User: The target is a BrnT family toxin from Jiella.

Target sequence: MTFDWDEGKRRWLIDDRKIDFEDMKALFDGRPRLSYSYPRDGEDRTVSLGEINGRLFAVVWMWRGTTLWMITARRAWKREERHYLDMVERH

Starting antibody Fv, with each chain numbered sequentially: VH: EVQLVESGPALVKPTQTLTLTCSFSGFSLSTSTLDISWIRQPPGKALEWLALIDVNGGNIYITYSSSLKTRLTISKDTSKSQVVLTMTNMDPVDTATYYCARLRFYLNLDAPGFDLWGRGTLVTVSS VL: QPVLTQPPSASGTPGQRVTISCSGSSSDFGRLIVSWYQQVPGTAPKLLIYGNNNRHSGVPDRFSGSKSATSASLAISGLQSEDEADYYCAATDGSDPDTTVFGGGTKLTVL

Predicted complex (target, then binder):
Amino acid sequence: MTFDWDEGKRRWLIDDRKIDFEDMKALFDGRPRLSYSYPRDGEDRTVSLGEINGRLFAVVWMWRGTTLWMITARRAWKREERHYLDMVERH
Amino acid sequence: EVQLVESGPALVKPTQTLTLTCSFSGFSLSTSTLDISWIRQPPGKALEWLALIDVNGGNIYITYSSSLKTRLTISKDTSKSQVVLTMTNMDPVDTATYYCARLRFYLNLDAPGFDLWGRGTLVTVSS
Amino acid sequence: QPVLTQPPSASGTPGQRVTISCSGSSSDFGRLIVSWYQQVPGTAPKLLIYGNNNRHSGVPDRFSGSKSATSASLAISGLQSEDEADYYCAATDGSDPDTTVFGGGTKLTVL
Repeated sequence: MTFDWDEGKRRWLIDDRKIDFEDMKALFDGRPRLSYSYPRDGEDRTVSLGEINGRLFAVVWMWRGTTLWMITARRAWKREERHYLDMVERH
Repeated sequence: EVQLVESGPALVKPTQTLTLTCSFSGFSLSTSTLDISWIRQPPGKALEWLALIDVNGGNIYITYSSSLKTRLTISKDTSKSQVVLTMTNMDPVDTATYYCARLRFYLNLDAPGFDLWGRGTLVTVSS
Repeated sequence: QPVLTQPPSASGTPGQRVTISCSGSSSDFGRLIVSWYQQVPGTAPKLLIYGNNNRHSGVPDRFSGSKSATSASLAISGLQSEDEADYYCAATDGSDPDTTVFGGGTKLTVL
């Protein structure tokens, strides 16, 4: 799987949120993941939630050809944590 | 076309319970989230956020204003495309225009905004 | 829960640039995500700016938002008479956007 992003956005995320897109690749390594779509002006974006080092993160991404293009990343919201825990606890 | 419409009584007496309904139409149920808030505005005063409900979530997720949470109940009736707000023990200070509004999450920026508002409904609590 | 402070009023003449400030009472303002709303008297609010500095669809380019660690601003360039309205900032915690706080509002008069 090929990943890419805007390097300026990556720099901002490292400086402002202490999140590196490089580290977010782990969300797509086969670990438990909850994904949902949120339409934006006719464009589909995917939000993927997963646990990295005991913390729950959200990555917003889209396909660019066969490349998973990371748009932004953040800590998961309380609502998203609830949904993720509900998914994991049912199994 | 997406629309929100508030309905409920124009006048209530002190101590009565207010019930307001937000009816929504034109929504695609294919969206992964749909969030509705209630927001009020006393005449000539600022907007005040009251509550949020996740309409499309598999599990109900609800948050209330901390100052009013003991008086508020919000629920949904997905079969009628409605959200219902109940507020107990009404007082003249609760006289306000009550709005329902859609909270949209902008995926590029992971930022919420109220991008769609009903026209509002004025509720007067008699003195 | 943060308190958002706005000047109660602002004014300008047609063609001028006006800014409306929004500041928080806590040192955590940098973590907040700000949105801005316009309310013409007798109507519902409408979204102008989300995510600190992004214009909502259909909002003219003369509206812009900015944010620092301590405050946020709405700027209106090329002021027009139709811009006379109340303007509200709103904030959410970027880690928990379930709740929203509105500022006290700014009445903009176009002279």

All structures and binding effects discussed here are computed predictions, not experimental results.

What does light D96P in CDR-L3 do?

Model: It is expected to hurt. Proline removes a negative charge and restricts the loop backbone, but neither version has a reliable placement on the target, so contacts cannot explain the result. The starting design remains the baseline.

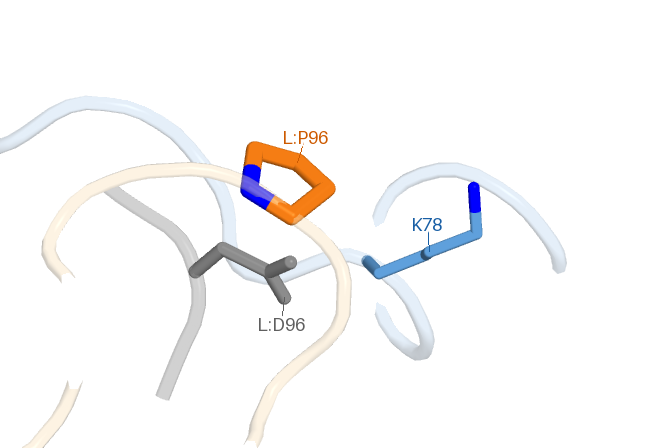
Light D96P near target K78, with the old binder laid onto the new pose, the old side chain gray, the new one orange and the target blue. In every panel, a dashed line is a polar contact in that particular model; the text follows the consensus of the predictions, so the two can differ.

User: What about its neighbor, with light P97S?

Model: This substitution is predicted to be harmless, with no real gain. Serine is more flexible and more polar than proline, yet the antibody's position on the target stays uncertain with either. The baseline keeps P97.

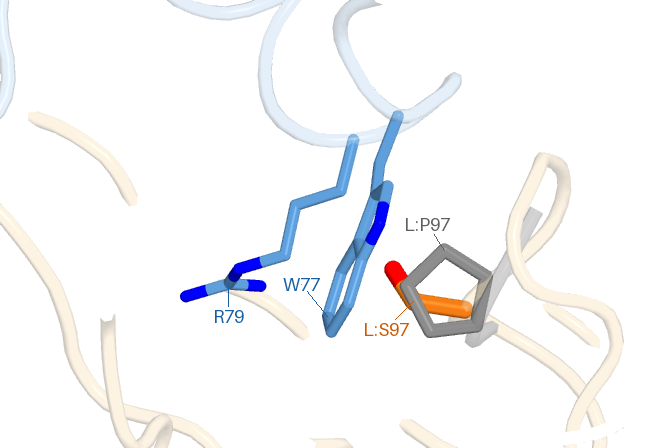
Light P97S with target W77 and R79, the old binder overlaid on the new pose.

User: How does light D98W fare in the same loop?

Model: It is predicted to be harmful, so D98 stays. A small acidic side chain becomes a bulky aromatic one, but with no dependable pose before or after, the setback cannot be traced to a particular interaction.

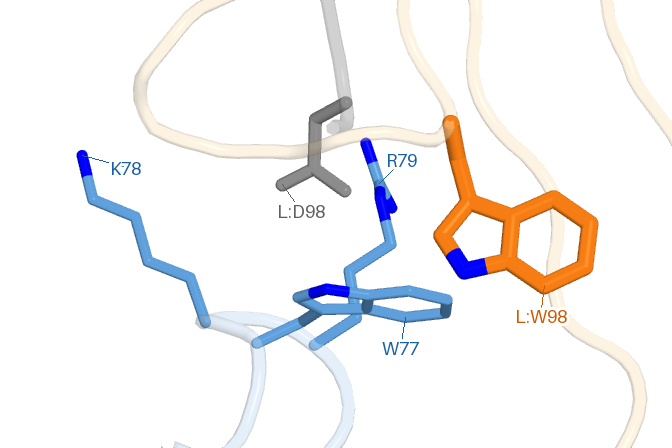
Light D98W with target W77, K78 and R79.

User: What happens with heavy L107Y in CDR-H3?

Model: This step is expected to help. Where the leucine version has no settled pose, the complex is now modelled with confidence. Heavy Y107 lies against target Y38, V47 and W77, and makes a backbone hydrogen bond to Y38. A broad aromatic ring plausibly fits this aromatic and aliphatic patch better than leucine does. Y107 is carried into the baseline.

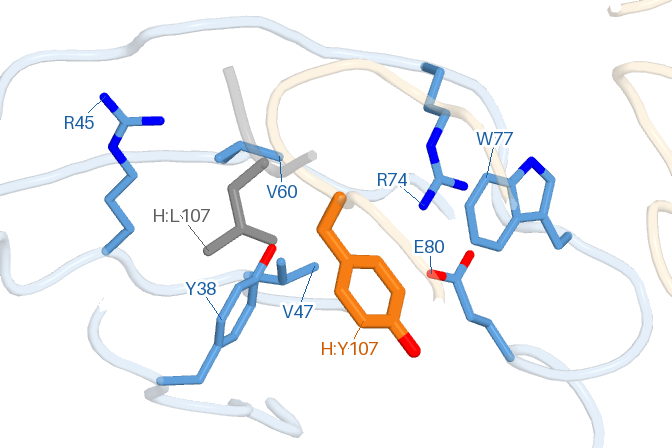
Heavy L107Y among target Y38, R45, V47, V60, R74, W77 and E80.

User: And light S95T, back in CDR-L3?

Model: It is expected to make little difference. Serine only grazes target W77 and K78, and threonine does the same, so the added methyl group appears to find nothing to engage. S95 is retained.

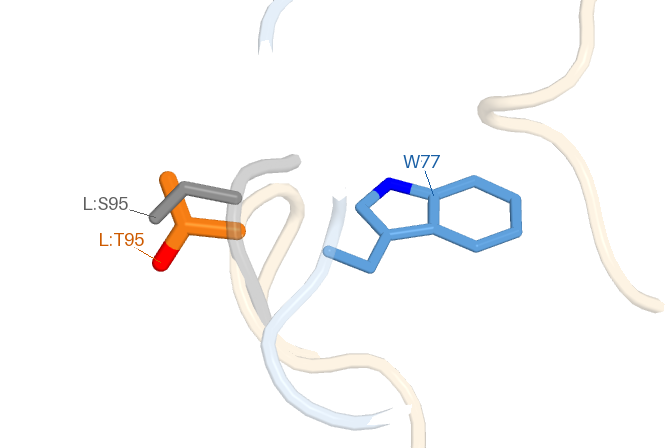
Light S95T beside target W77.

User: What is the effect of light G94L next door?

Model: The substitution is predicted to be neutral. Glycine makes a backbone hydrogen bond to target W77, whereas leucine rests against that residue without the bond. Elsewhere, heavy D110 stops packing against target R74. The new nonpolar contact may roughly offset these losses, and the baseline keeps G94.

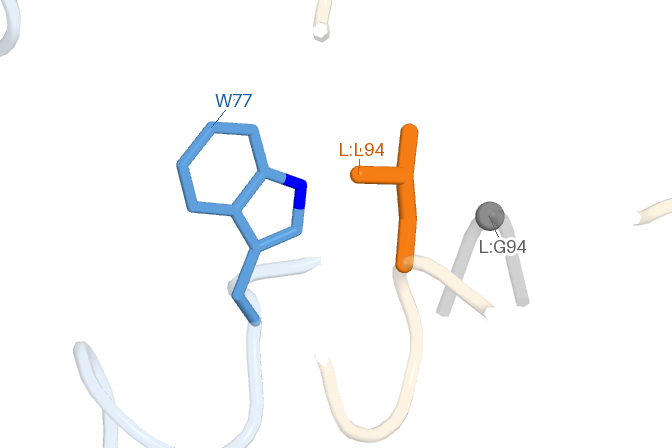
Light G94L beside target W77.

User: How about heavy N56M in CDR-H2?

Model: That is predicted to be helpful. Asparagine hydrogen bonds to target Y36 and H83 and also sits against H83. Methionine gives up those bonds and packs with target L34, Y36 and H83, while heavy Y107 gains contact with Y36. The inference is that a nonpolar side chain suits this surface better than a small amide, even one with hydrogen-bond partners. M56 joins the baseline.

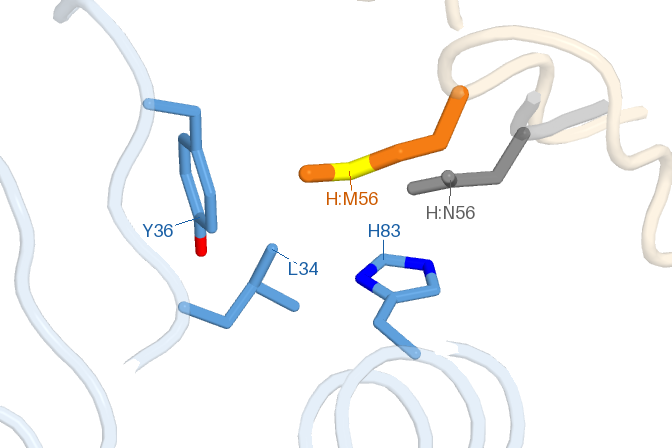
Heavy N56M with target L34, Y36 and H83.

User: What does heavy F105Q do in CDR-H3?

Model: It is expected to hurt badly. Phenylalanine lies against target W77 and R79 and makes a backbone hydrogen bond to target Y38. With glutamine, the antibody no longer has a reliable pose at all. A flexible polar amide is probably a poor replacement for the hydrophobic surface next to W77. F105 stays.

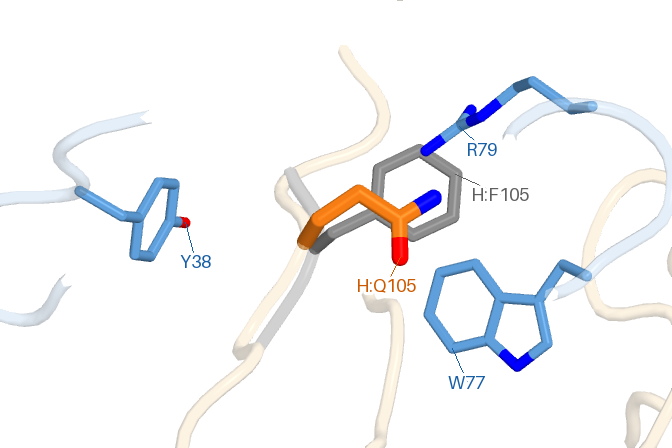
Heavy F105Q with target Y38, W77 and R79.

User: And heavy N108E, further along that loop?

Model: This one is expected to help. Asparagine hydrogen bonds to target Y38 and R45 and leans on R45. Glutamate keeps the bond to Y38, packs against target Y38, R40 and R45, and forms salt bridges with both arginines. Its negative charge and longer reach seem well matched to this basic patch. The baseline now includes E108.

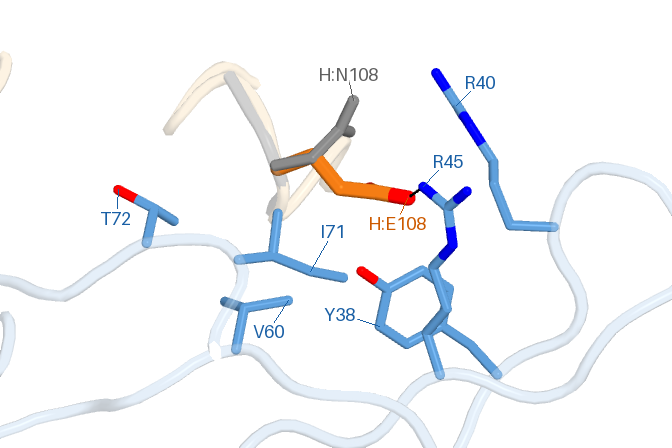
Heavy N108E among target Y38, R40, R45, V60, I71 and T72.

User: What if heavy position 56 changes again, with M56L?

Model: The change is predicted to be harmless but no improvement. Methionine reaches target L34, Y36 and H83, while leucine keeps only H83. Since the two fare alike, nonpolar packing by H83 may matter more than methionine's additional reach. M56 remains in the baseline.

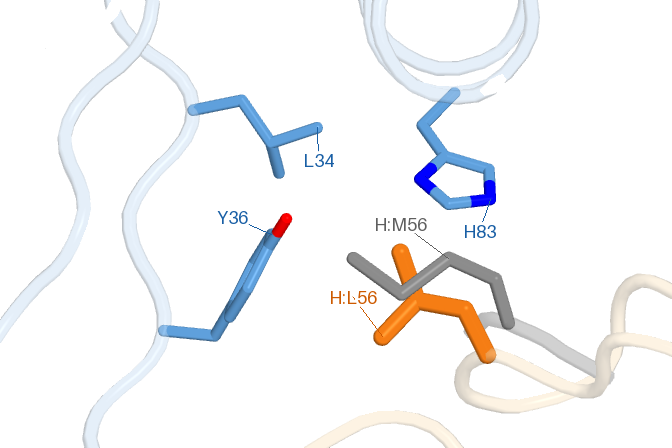
Heavy M56L with target L34, Y36 and H83.

User: How does heavy S32P in CDR-H1 turn out?

Model: Proline here is predicted to be helpful. Serine has no consistent contact with the target, whereas proline settles against target Y36, and neighboring heavy T33 gains contact with target Y38. Proline rings often pack well on aromatic faces, and the stiffer backbone may also hold T33 in place. P32 is carried forward.

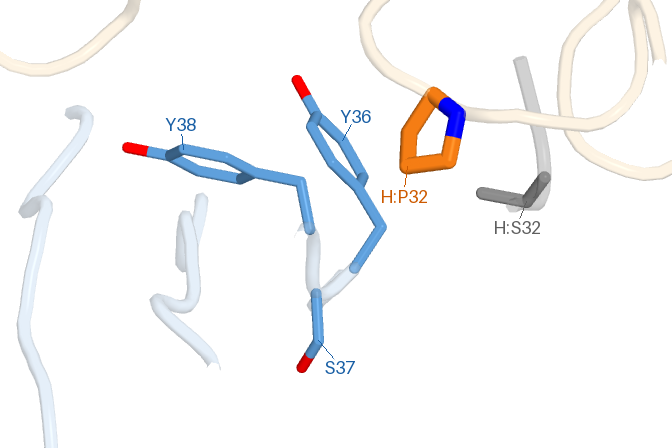
Heavy S32P with target Y36, S37 and Y38, the old binder overlaid on the new pose.

User: What about heavy D54A in CDR-H2?

Model: It is predicted to be very harmful. Aspartate packs against target R79, forms a salt bridge with it and hydrogen bonds to target H83, while alanine merely brushes R79. Heavy Y61 also loses its packing with target D86, and light G94 loses its backbone bond to target W77.

New contacts appear, from heavy M56 and Y61 to R79 and from heavy E108 to target I71, but they do not make up the difference. This suggests that the site needs the carboxylate's charge and hydrogen bonding. The baseline keeps D54.

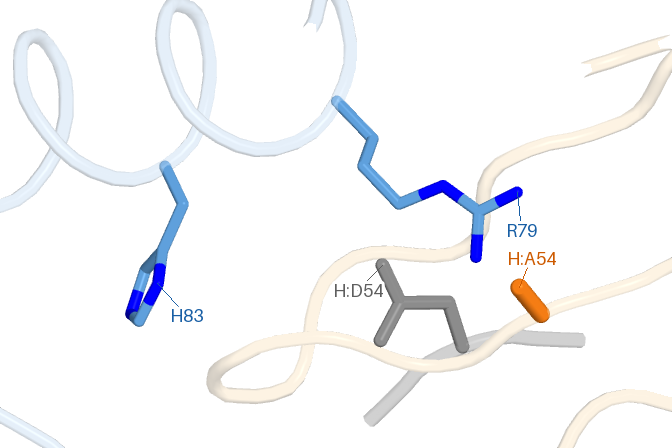
Heavy D54A with target R79 and H83.

User: What does light S95T do on the current baseline?

Model: Once again it is expected neither to help nor to hurt. Both side chains only skim target W77 and K78, so the heavy-chain substitutions adopted in between appear to leave this position peripheral. S95 stays.

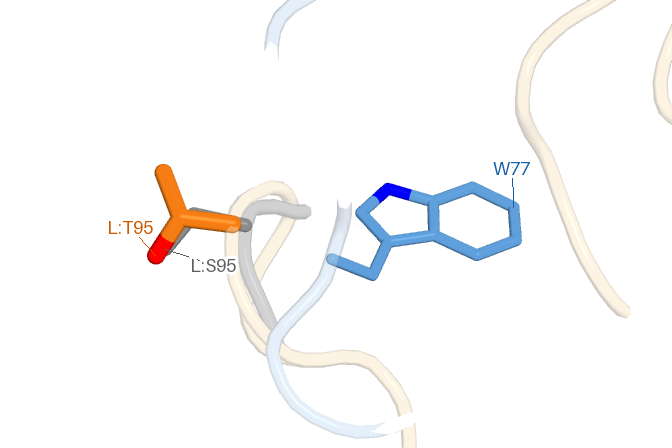
Light S95T next to target W77.

User: And heavy F105L in CDR-H3?

Model: This step is predicted to be harmless, leaving the design about level. In this baseline, phenylalanine contacts target W77 and R79. Leucine retains W77 alone, while heavy Y107 gains packing with target V60 and heavy E108 with target Y38. Set beside the glutamine result, this implies that hydrophobic character matters more here than an aromatic ring. With no clear gain, F105 is kept.

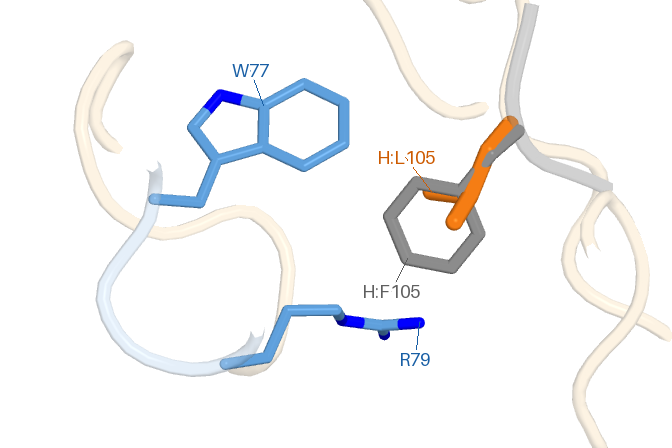
Heavy F105L with target W77 and R79.

User: What happens with light P97F in CDR-L3?

Model: It is expected to hurt a great deal. Both proline and phenylalanine pack against target W77, but light G94 loses its backbone hydrogen bond to that residue. Meanwhile, heavy D54 gains a salt bridge with target R82 and heavy M56 gains contact with target L34.

These contacts do not fully explain so large a drop, since light G94L loses the same bond without harm. The bulky ring may disturb how the loop sits around W77. That would fit with small serine being tolerated earlier, although that design has no reliable pose. P97 stays.

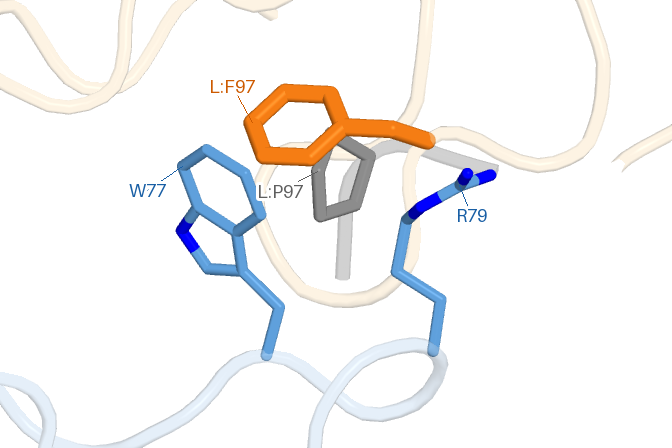
Light P97F with target W77 and R79.

User: Which design comes out best overall?

Model: It is the one carrying heavy S32P, N56M, L107Y and N108E, with the light chain unchanged. It is predicted to bind far better than the start, and its interface is modelled with confidence.

Final sequence: VH: EVQLVESGPALVKPTQTLTLTCSFSGFSLSTPTLDISWIRQPPGKALEWLALIDVMGGNIYITYSSSLKTRLTISKDTSKSQVVLTMTNMDPVDTATYYCARLRFYYELDAPGFDLWGRGTLVTVSS VL: QPVLTQPPSASGTPGQRVTISCSGSSSDFGRLIVSWYQQVPGTAPKLLIYGNNNRHSGVPDRFSGSKSATSASLAISGLQSEDEADYYCAATDGSDPDTTVFGGGTKLTVL

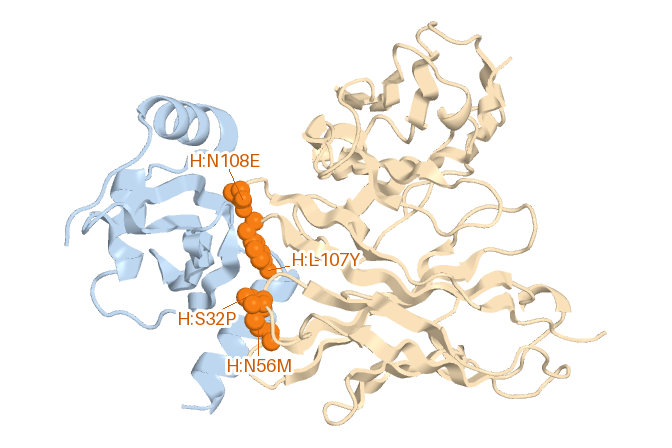
The whole final complex, with the target pale blue, the binder pale orange and the side chains that differ from the start as orange spheres.

User: What does this target want from a binder?

Model: The predictions favor nonpolar packing over target Y36, Y38, V47, W77 and H83. That means tyrosine at heavy 107, a hydrophobic residue such as phenylalanine or leucine at heavy 105, methionine or leucine at heavy 56, and proline at heavy 32. Light P97 and the backbone of light G94 also engage W77.

They also favor acidic side chains facing the target's arginines, with heavy E108 pairing with R40 and R45, and heavy D54 pairing with R79 while bonding to H83. In the final model, heavy D35 also meets target R79, heavy D110 meets R17 and R74, and light D98 meets R79 and R82. Heavy Y61 lies along target R82, H83 and D86. Heavy D35, Y61 and D110 are never substituted, so their importance is inferred from contacts alone.

Light G94L and S95T offer no expected gain. The predictions argue against replacing light D96 with proline or light D98 with tryptophan, and most strongly against a polar amide at heavy 105, a bulky aromatic at light 97, or removing the carboxylate at heavy 54.